# Mutating a minibinder against holo-[acyl-carrier-protein] synthase

The surface that this binder covers on holo-[acyl-carrier-protein] synthase is mostly helical, with a stretch of loop alongside. It combines a hydrophobic patch of phenylalanine, isoleucine and tryptophan side chains with several arginines and a glutamate.

Target sequence: MIVGTGTDLTEIDRIANSIERFGERFLQRIYTAGEIHYCLKKKNSAESLAARFAAKEAGAKALGTGIAKGVSWQEIEVTHLPGGRPAVRFHGRAAERAAAMGVTSSHLSLSHSRAMAIATVILESH

Starting sequence of the 84-residue minibinder: MSKKDQLEAAFFIKILAGSAEDDDKGAAKEMLELLEAIEPDASDESKKIVRKGLRIVKRKRAGLSKGTEWIRQVIQLAKKLLAQ

No experimental data stand behind the structures or binding outcomes described here; all are computed predictions.

The binder's first helix makes most of the contacts, setting F11, F12 and I15 against the hydrophobic patch, while its second helix adds D24, E30 and L34. Each mutant is made from, and compared with, the template, meaning the best design so far.

## Mutant 1

Introducing I to W at position 15 and E to Y at position 30 is predicted to lower binding sharply. In the template, binder I15 nestles against target I30, F53 and W73, and binder E30 forms salt bridges with target R25 and R29. The mutant cannot be placed reliably on the target. Tryptophan may be too bulky and tyrosine lacks the negative charge, but the two effects cannot be separated.

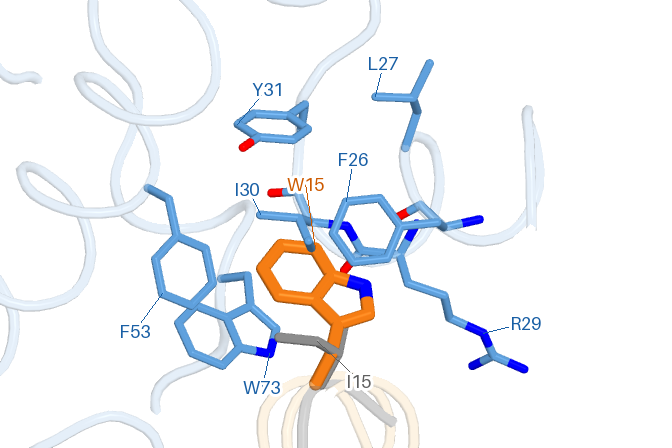
I to W at position 15, laid onto the template's pose near target I30, F53 and W73, with the old side chain gray, the new one orange and target residues blue. Throughout, dashed lines are the polar contacts of just the one model drawn; the discussion ignores those that don't recur across predictions.

## Mutant 2

It would seem that L to Y at position 16 leaves predicted affinity far lower. Binder L16, in the first helix, rests against target R29, and with tyrosine there no dependable complex emerges. The rigid ring probably fits poorly beside this arginine, which binder F12, D24 and E30 also contact.

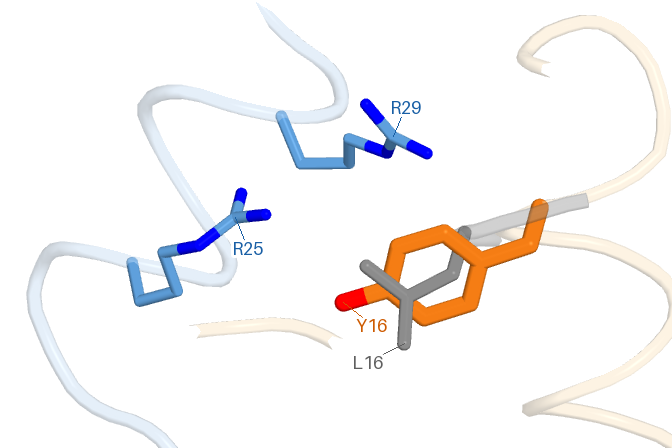
L to Y at position 16, with target R25 and R29.

## Mutant 3

If K to H at position 4 and L to S at position 16 are introduced, binding is expected to weaken. Either residue at binder position 4 only grazes target N17, whereas serine gives up most of leucine's contact with target R29. Binder E8 also trades its packing against target R21 for a hydrogen bond to target S18. The short serine is the likelier cause, though it is not tested alone.

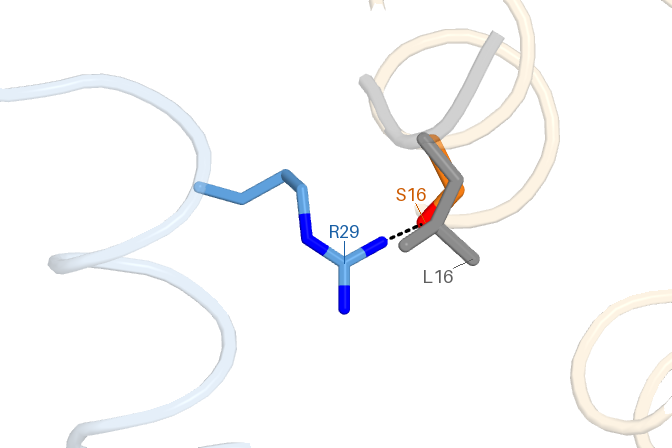
L to S at position 16, beside target R29.

## Mutant 4

Introducing S to L at position 19 and E to D at position 21 is predicted to reduce binding greatly. In the template, binder S19 lies at the fringe of target R29, S72 and W73, and binder E21 pairs with target R93. Aspartate keeps the charge with less reach, but the mutant's placement is too uncertain to show which mutation matters.

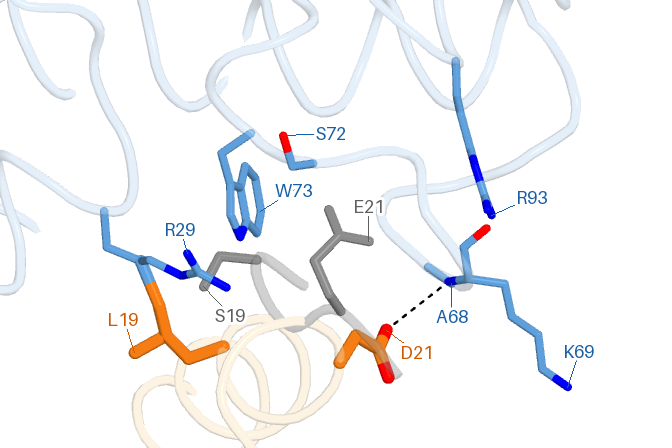
S to L at position 19 and E to D at position 21, near target R29, S72, W73 and R93.

## Mutant 5

A to G at position 9 with I to M at position 15 appears to leave computed affinity much lower. Methionine keeps isoleucine's contacts with target I30, F53 and W73, and glycine, like alanine, only brushes target F22. Elsewhere, binder K14 loses its salt bridge to target E57. Contacts at the mutated sites do not explain the drop, but flexibility might: glycine destabilizes helices, and methionine has more motion to lose on burial.

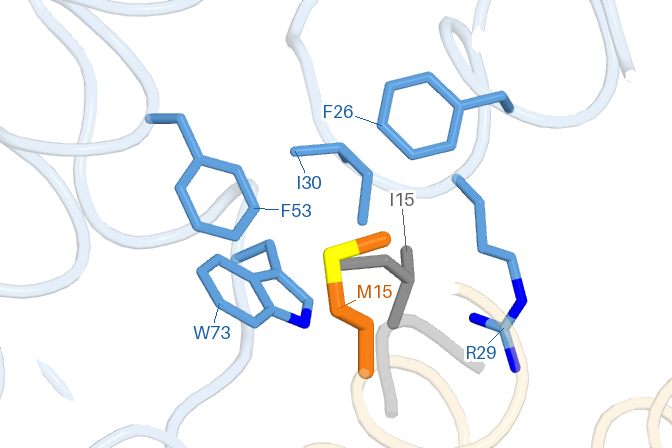
I to M at position 15, among target I30, F53 and W73.

## Mutant 6

If F to V at position 12 and S to I at position 19 enter the binder, modelled binding weakens severely. Binder F12 lies against target F22, R25, F26 and R29, while binder S19 is peripheral. No trustworthy bound arrangement is found. Valine probably cannot cover the surface that the ring does, although the isoleucine may contribute too.

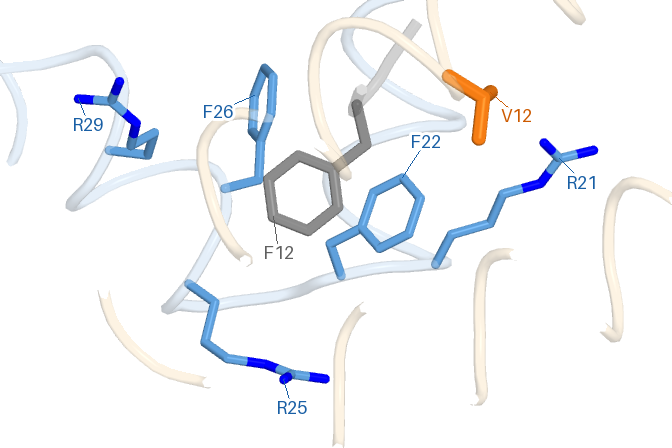
F to V at position 12, facing target F22, R25, F26 and R29.

## Mutant 7

Introducing F to Y at position 11 and I to F at position 15 is expected to lower binding steeply. In the template, binder F11 meets target R14, I15, F26 and F53, sharing F53 with the binder's own I15. The mutant's contacts cannot be assigned with confidence. A hydroxyl in nonpolar surroundings, an extra ring in limited space, or both could be responsible.

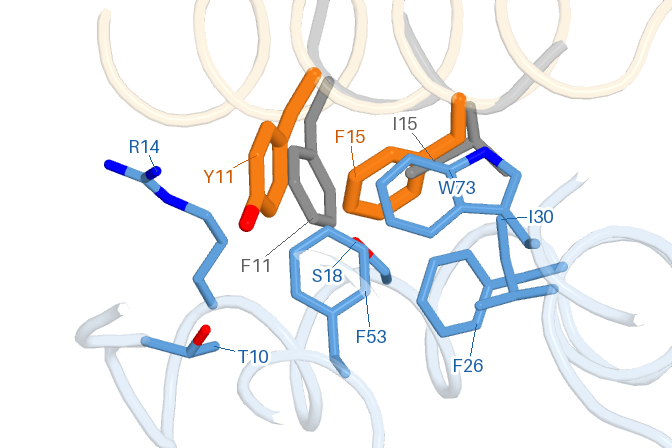
F to Y at position 11 and I to F at position 15, with target R14, F26, I30, F53 and W73.

## Mutant 8

It would seem that K to H at position 4 with L to F at position 16 leaves predicted affinity far lower. Binder K4 hardly reaches target N17, whereas binder L16 leans on target R29, and the mutant has no reliable placement. Mutant 3 differs only in having serine at position 16 and suffers less, which suggests that a ring there is more disruptive than a small side chain.

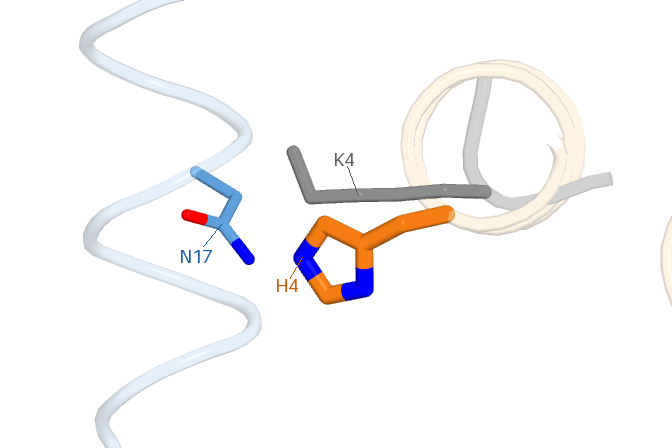
K to H at position 4, near target N17.

## Mutant 9

If E to I at position 30 and L to P at position 34 are introduced, binding is predicted to fall sharply. Isoleucine forfeits the salt bridges to target R25 and R29, and proline loses leucine's contact with target F22. Binder D5 also loses its salt bridge to target R21. Proline, lacking a backbone NH, may additionally distort the second helix, where both mutations sit.

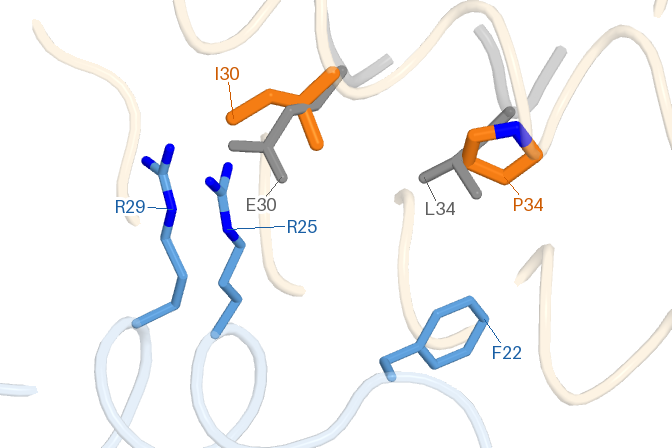
E to I at position 30 and L to P at position 34, opposite target F22, R25 and R29.

## Mutant 10

Introducing I to F at position 15 and E to Q at position 30 greatly lowers computed binding. No convincing complex is obtained. Glutamine resembles glutamate in shape but cannot form its salt bridges with target R25 and R29. Phenylalanine, as in mutant 7, may crowd target I30, F53 and W73.

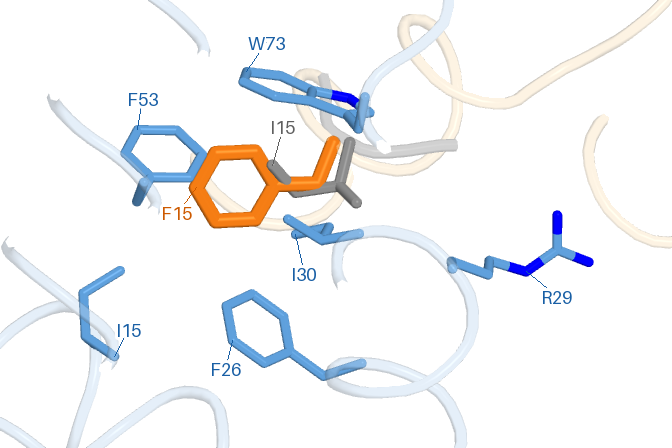
I to F at position 15, among target F26, I30, F53 and W73.

## Mutant 11

D to E at position 5 appears to leave predicted affinity higher. Binder D5, early in the first helix, lies against target R21 and forms a salt bridge with it; E5 is modelled with a backbone hydrogen bond to that residue instead. This exchange does not obviously explain the gain, which may reflect glutamate's greater preference for helices. The mutant becomes the template.

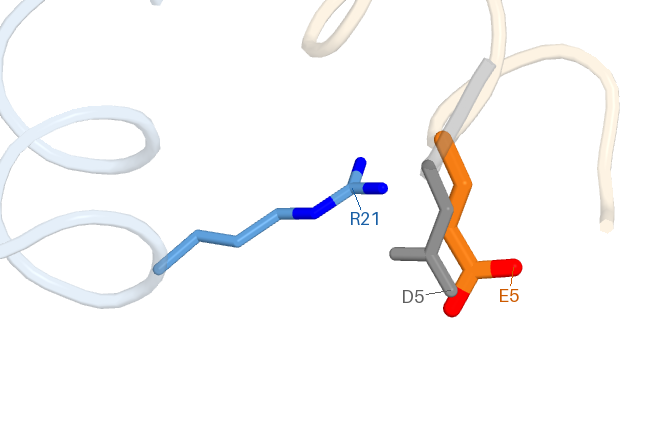
D to E at position 5, beside target R21.

## Mutant 12

If I to V at position 15 and R to S at position 72 are introduced, binding is expected to improve. Valine keeps the contact with target I30 and the backbone hydrogen bond to target W73, but packs less widely than isoleucine. Binder position 72, in the fourth helix, has no lasting target contact before or after. A compact side chain may seat the first helix more comfortably, though neither mutation is isolated. Both pass into the template.

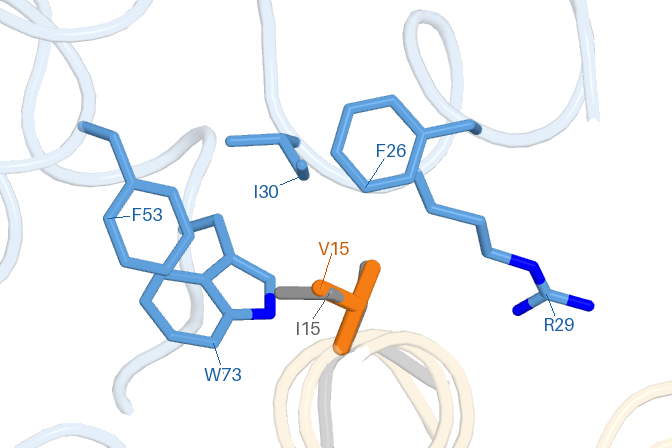
I to V at position 15, with target I30, F53 and W73.

## Mutant 13

Introducing V to L at position 15 and S to V at position 19 is predicted to lower binding greatly. Leucine reaches target F26, F53 and W73 as well as I30. However, the hydrogen bond that binder S19 makes to target R29 in this template disappears, as does the bridge from binder K14 to target E57. Wider packing evidently does not ensure a better prediction, perhaps because it displaces neighboring interactions.

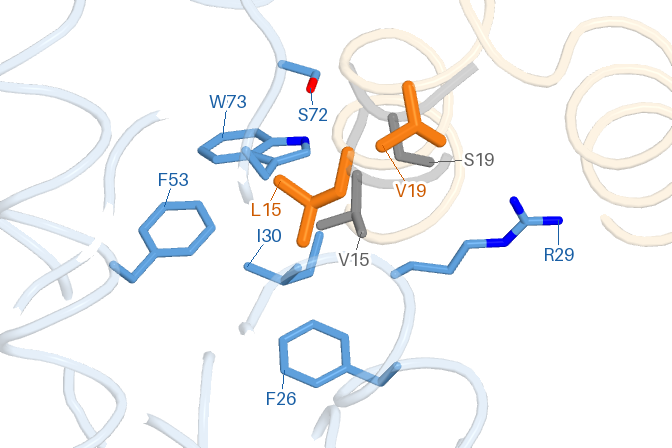
V to L at position 15 and S to V at position 19, near target F26, R29, I30, F53 and W73.

## Mutant 14

It would seem that A to I at position 9 with L to R at position 34 leaves modelled affinity about where it was. Isoleucine settles against target R21 and F22, which alanine only skims, and arginine maintains leucine's contact with target F22. Binder D24 loses its salt bridge to target R29, so gains and losses may cancel. Neither mutation is kept.

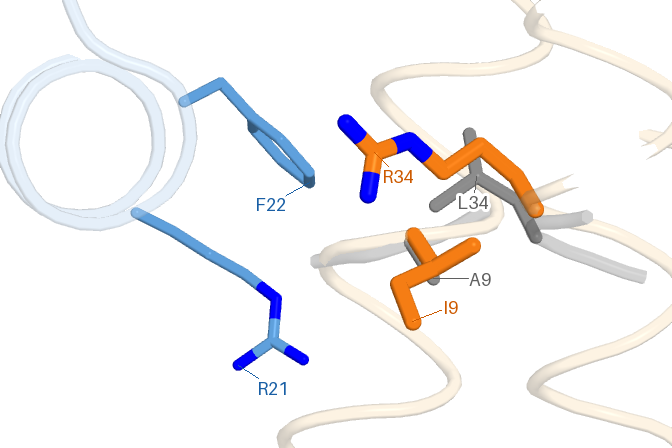
A to I at position 9 and L to R at position 34, with target R21 and F22.

## Mutant 15

If K to A at position 14 is introduced, binding is predicted to weaken. Binder K14, in the first helix, pairs with target E57, whereas alanine offers only a glancing contact with target W73. Because this mutation comes alone, it is good evidence that the charge pair is useful. The template keeps its lysine.

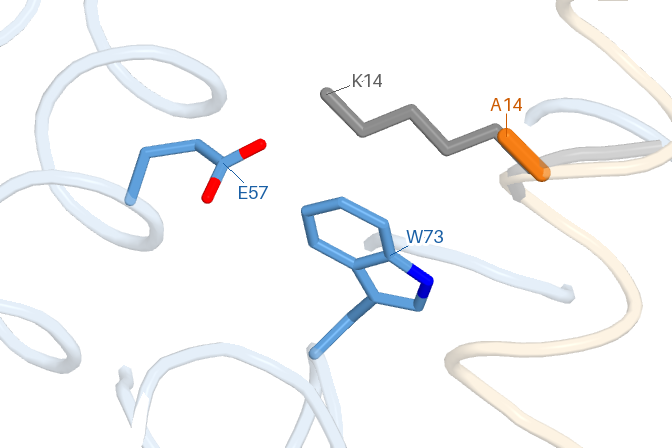
K to A at position 14, near target E57 and W73.

## Mutant 16

Introducing S to N at position 43 is expected to leave binding essentially intact. The position lies in a binder loop, and neither polar side chain engages the target consistently, which probably accounts for the neutral result. The template is unchanged.

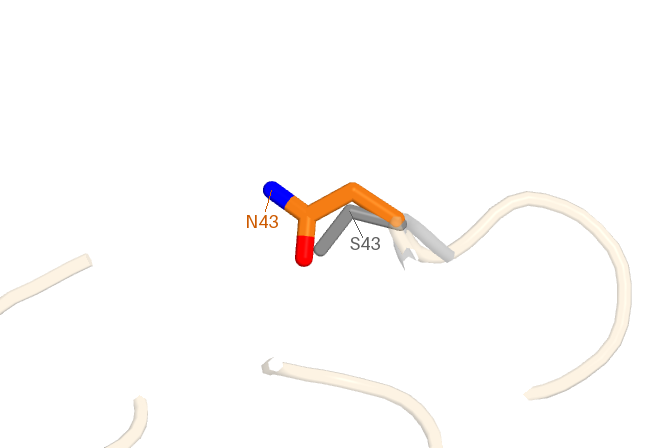
S to N at position 43, with no target residue close enough to be drawn.

## Mutant 17

S to W at position 19 with E to L at position 21 appears to leave predicted affinity higher. Tryptophan gives up serine's hydrogen bond but still lies against target R29. Binder E21 has no persistent partner in this template, whereas leucine fits against target loop residues A68, G70 and V71. Binder D22 gains a hydrogen bond to target S72, while binder D24 loses its bridge to target R29.

Covering the nonpolar loop and setting an aromatic ring beside arginine could both help, and their shares are unknown. Both mutations are kept.

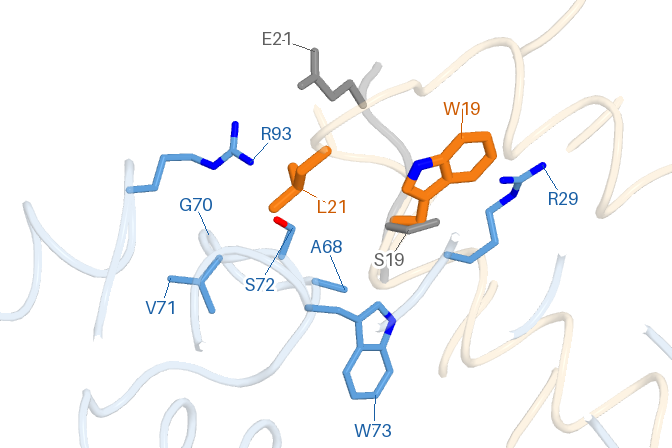
S to W at position 19 and E to L at position 21, with target R29, A68, G70 and V71.

## The best design

Mutant 17 is the best overall and is predicted to bind far better than the starting design, with a confidently modelled interface. It differs from the start in carrying E5, V15, W19, L21 and S72.

Final sequence: MSKKEQLEAAFFIKVLAGWALDDDKGAAKEMLELLEAIEPDASDESKKIVRKGLRIVKRKRAGLSKGTEWISQVIQLAKKLLAQ

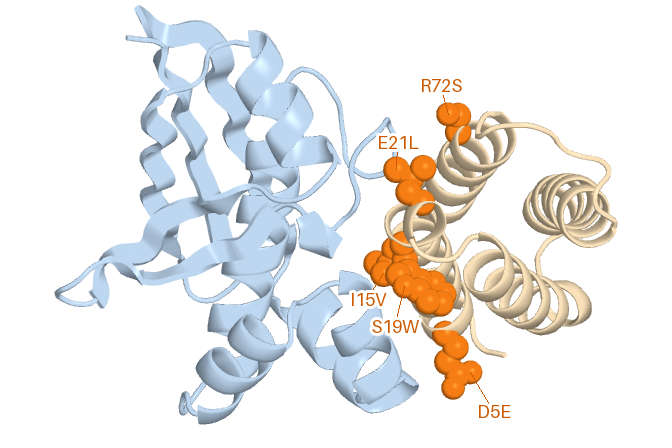
The final complex, with the target pale blue, the binder pale orange and side chains that differ from the start as orange spheres.

## What this target wants from a binder

The predictions favor a helix that presents F11 and F12 to the hydrophobic patch around target F26, with a compact, beta-branched residue at position 15 against target I30 and F53. Valine occupies that position in the best design. Tryptophan, phenylalanine, methionine and leucine there all appear in much poorer mutants, though always with a second mutation.

Around target R25 and R29, the favored binder residues are L16, W19 and an acidic E30. The location of a ring matters, since one is accommodated at position 19 but disfavored at 16. Binder position 21 suits a nonpolar side chain against the target loop, at least alongside W19.

Polar contacts complete the interface: binder E5 and E8 meet target R21, binder K14 pairs with target E57, and binder D22 reaches target S72 and R93. The predictions argue against losing the lysine at position 14 and, less directly, against shrinking positions 12 or 16, neutralizing position 30, or putting glycine or proline into the contacting helices.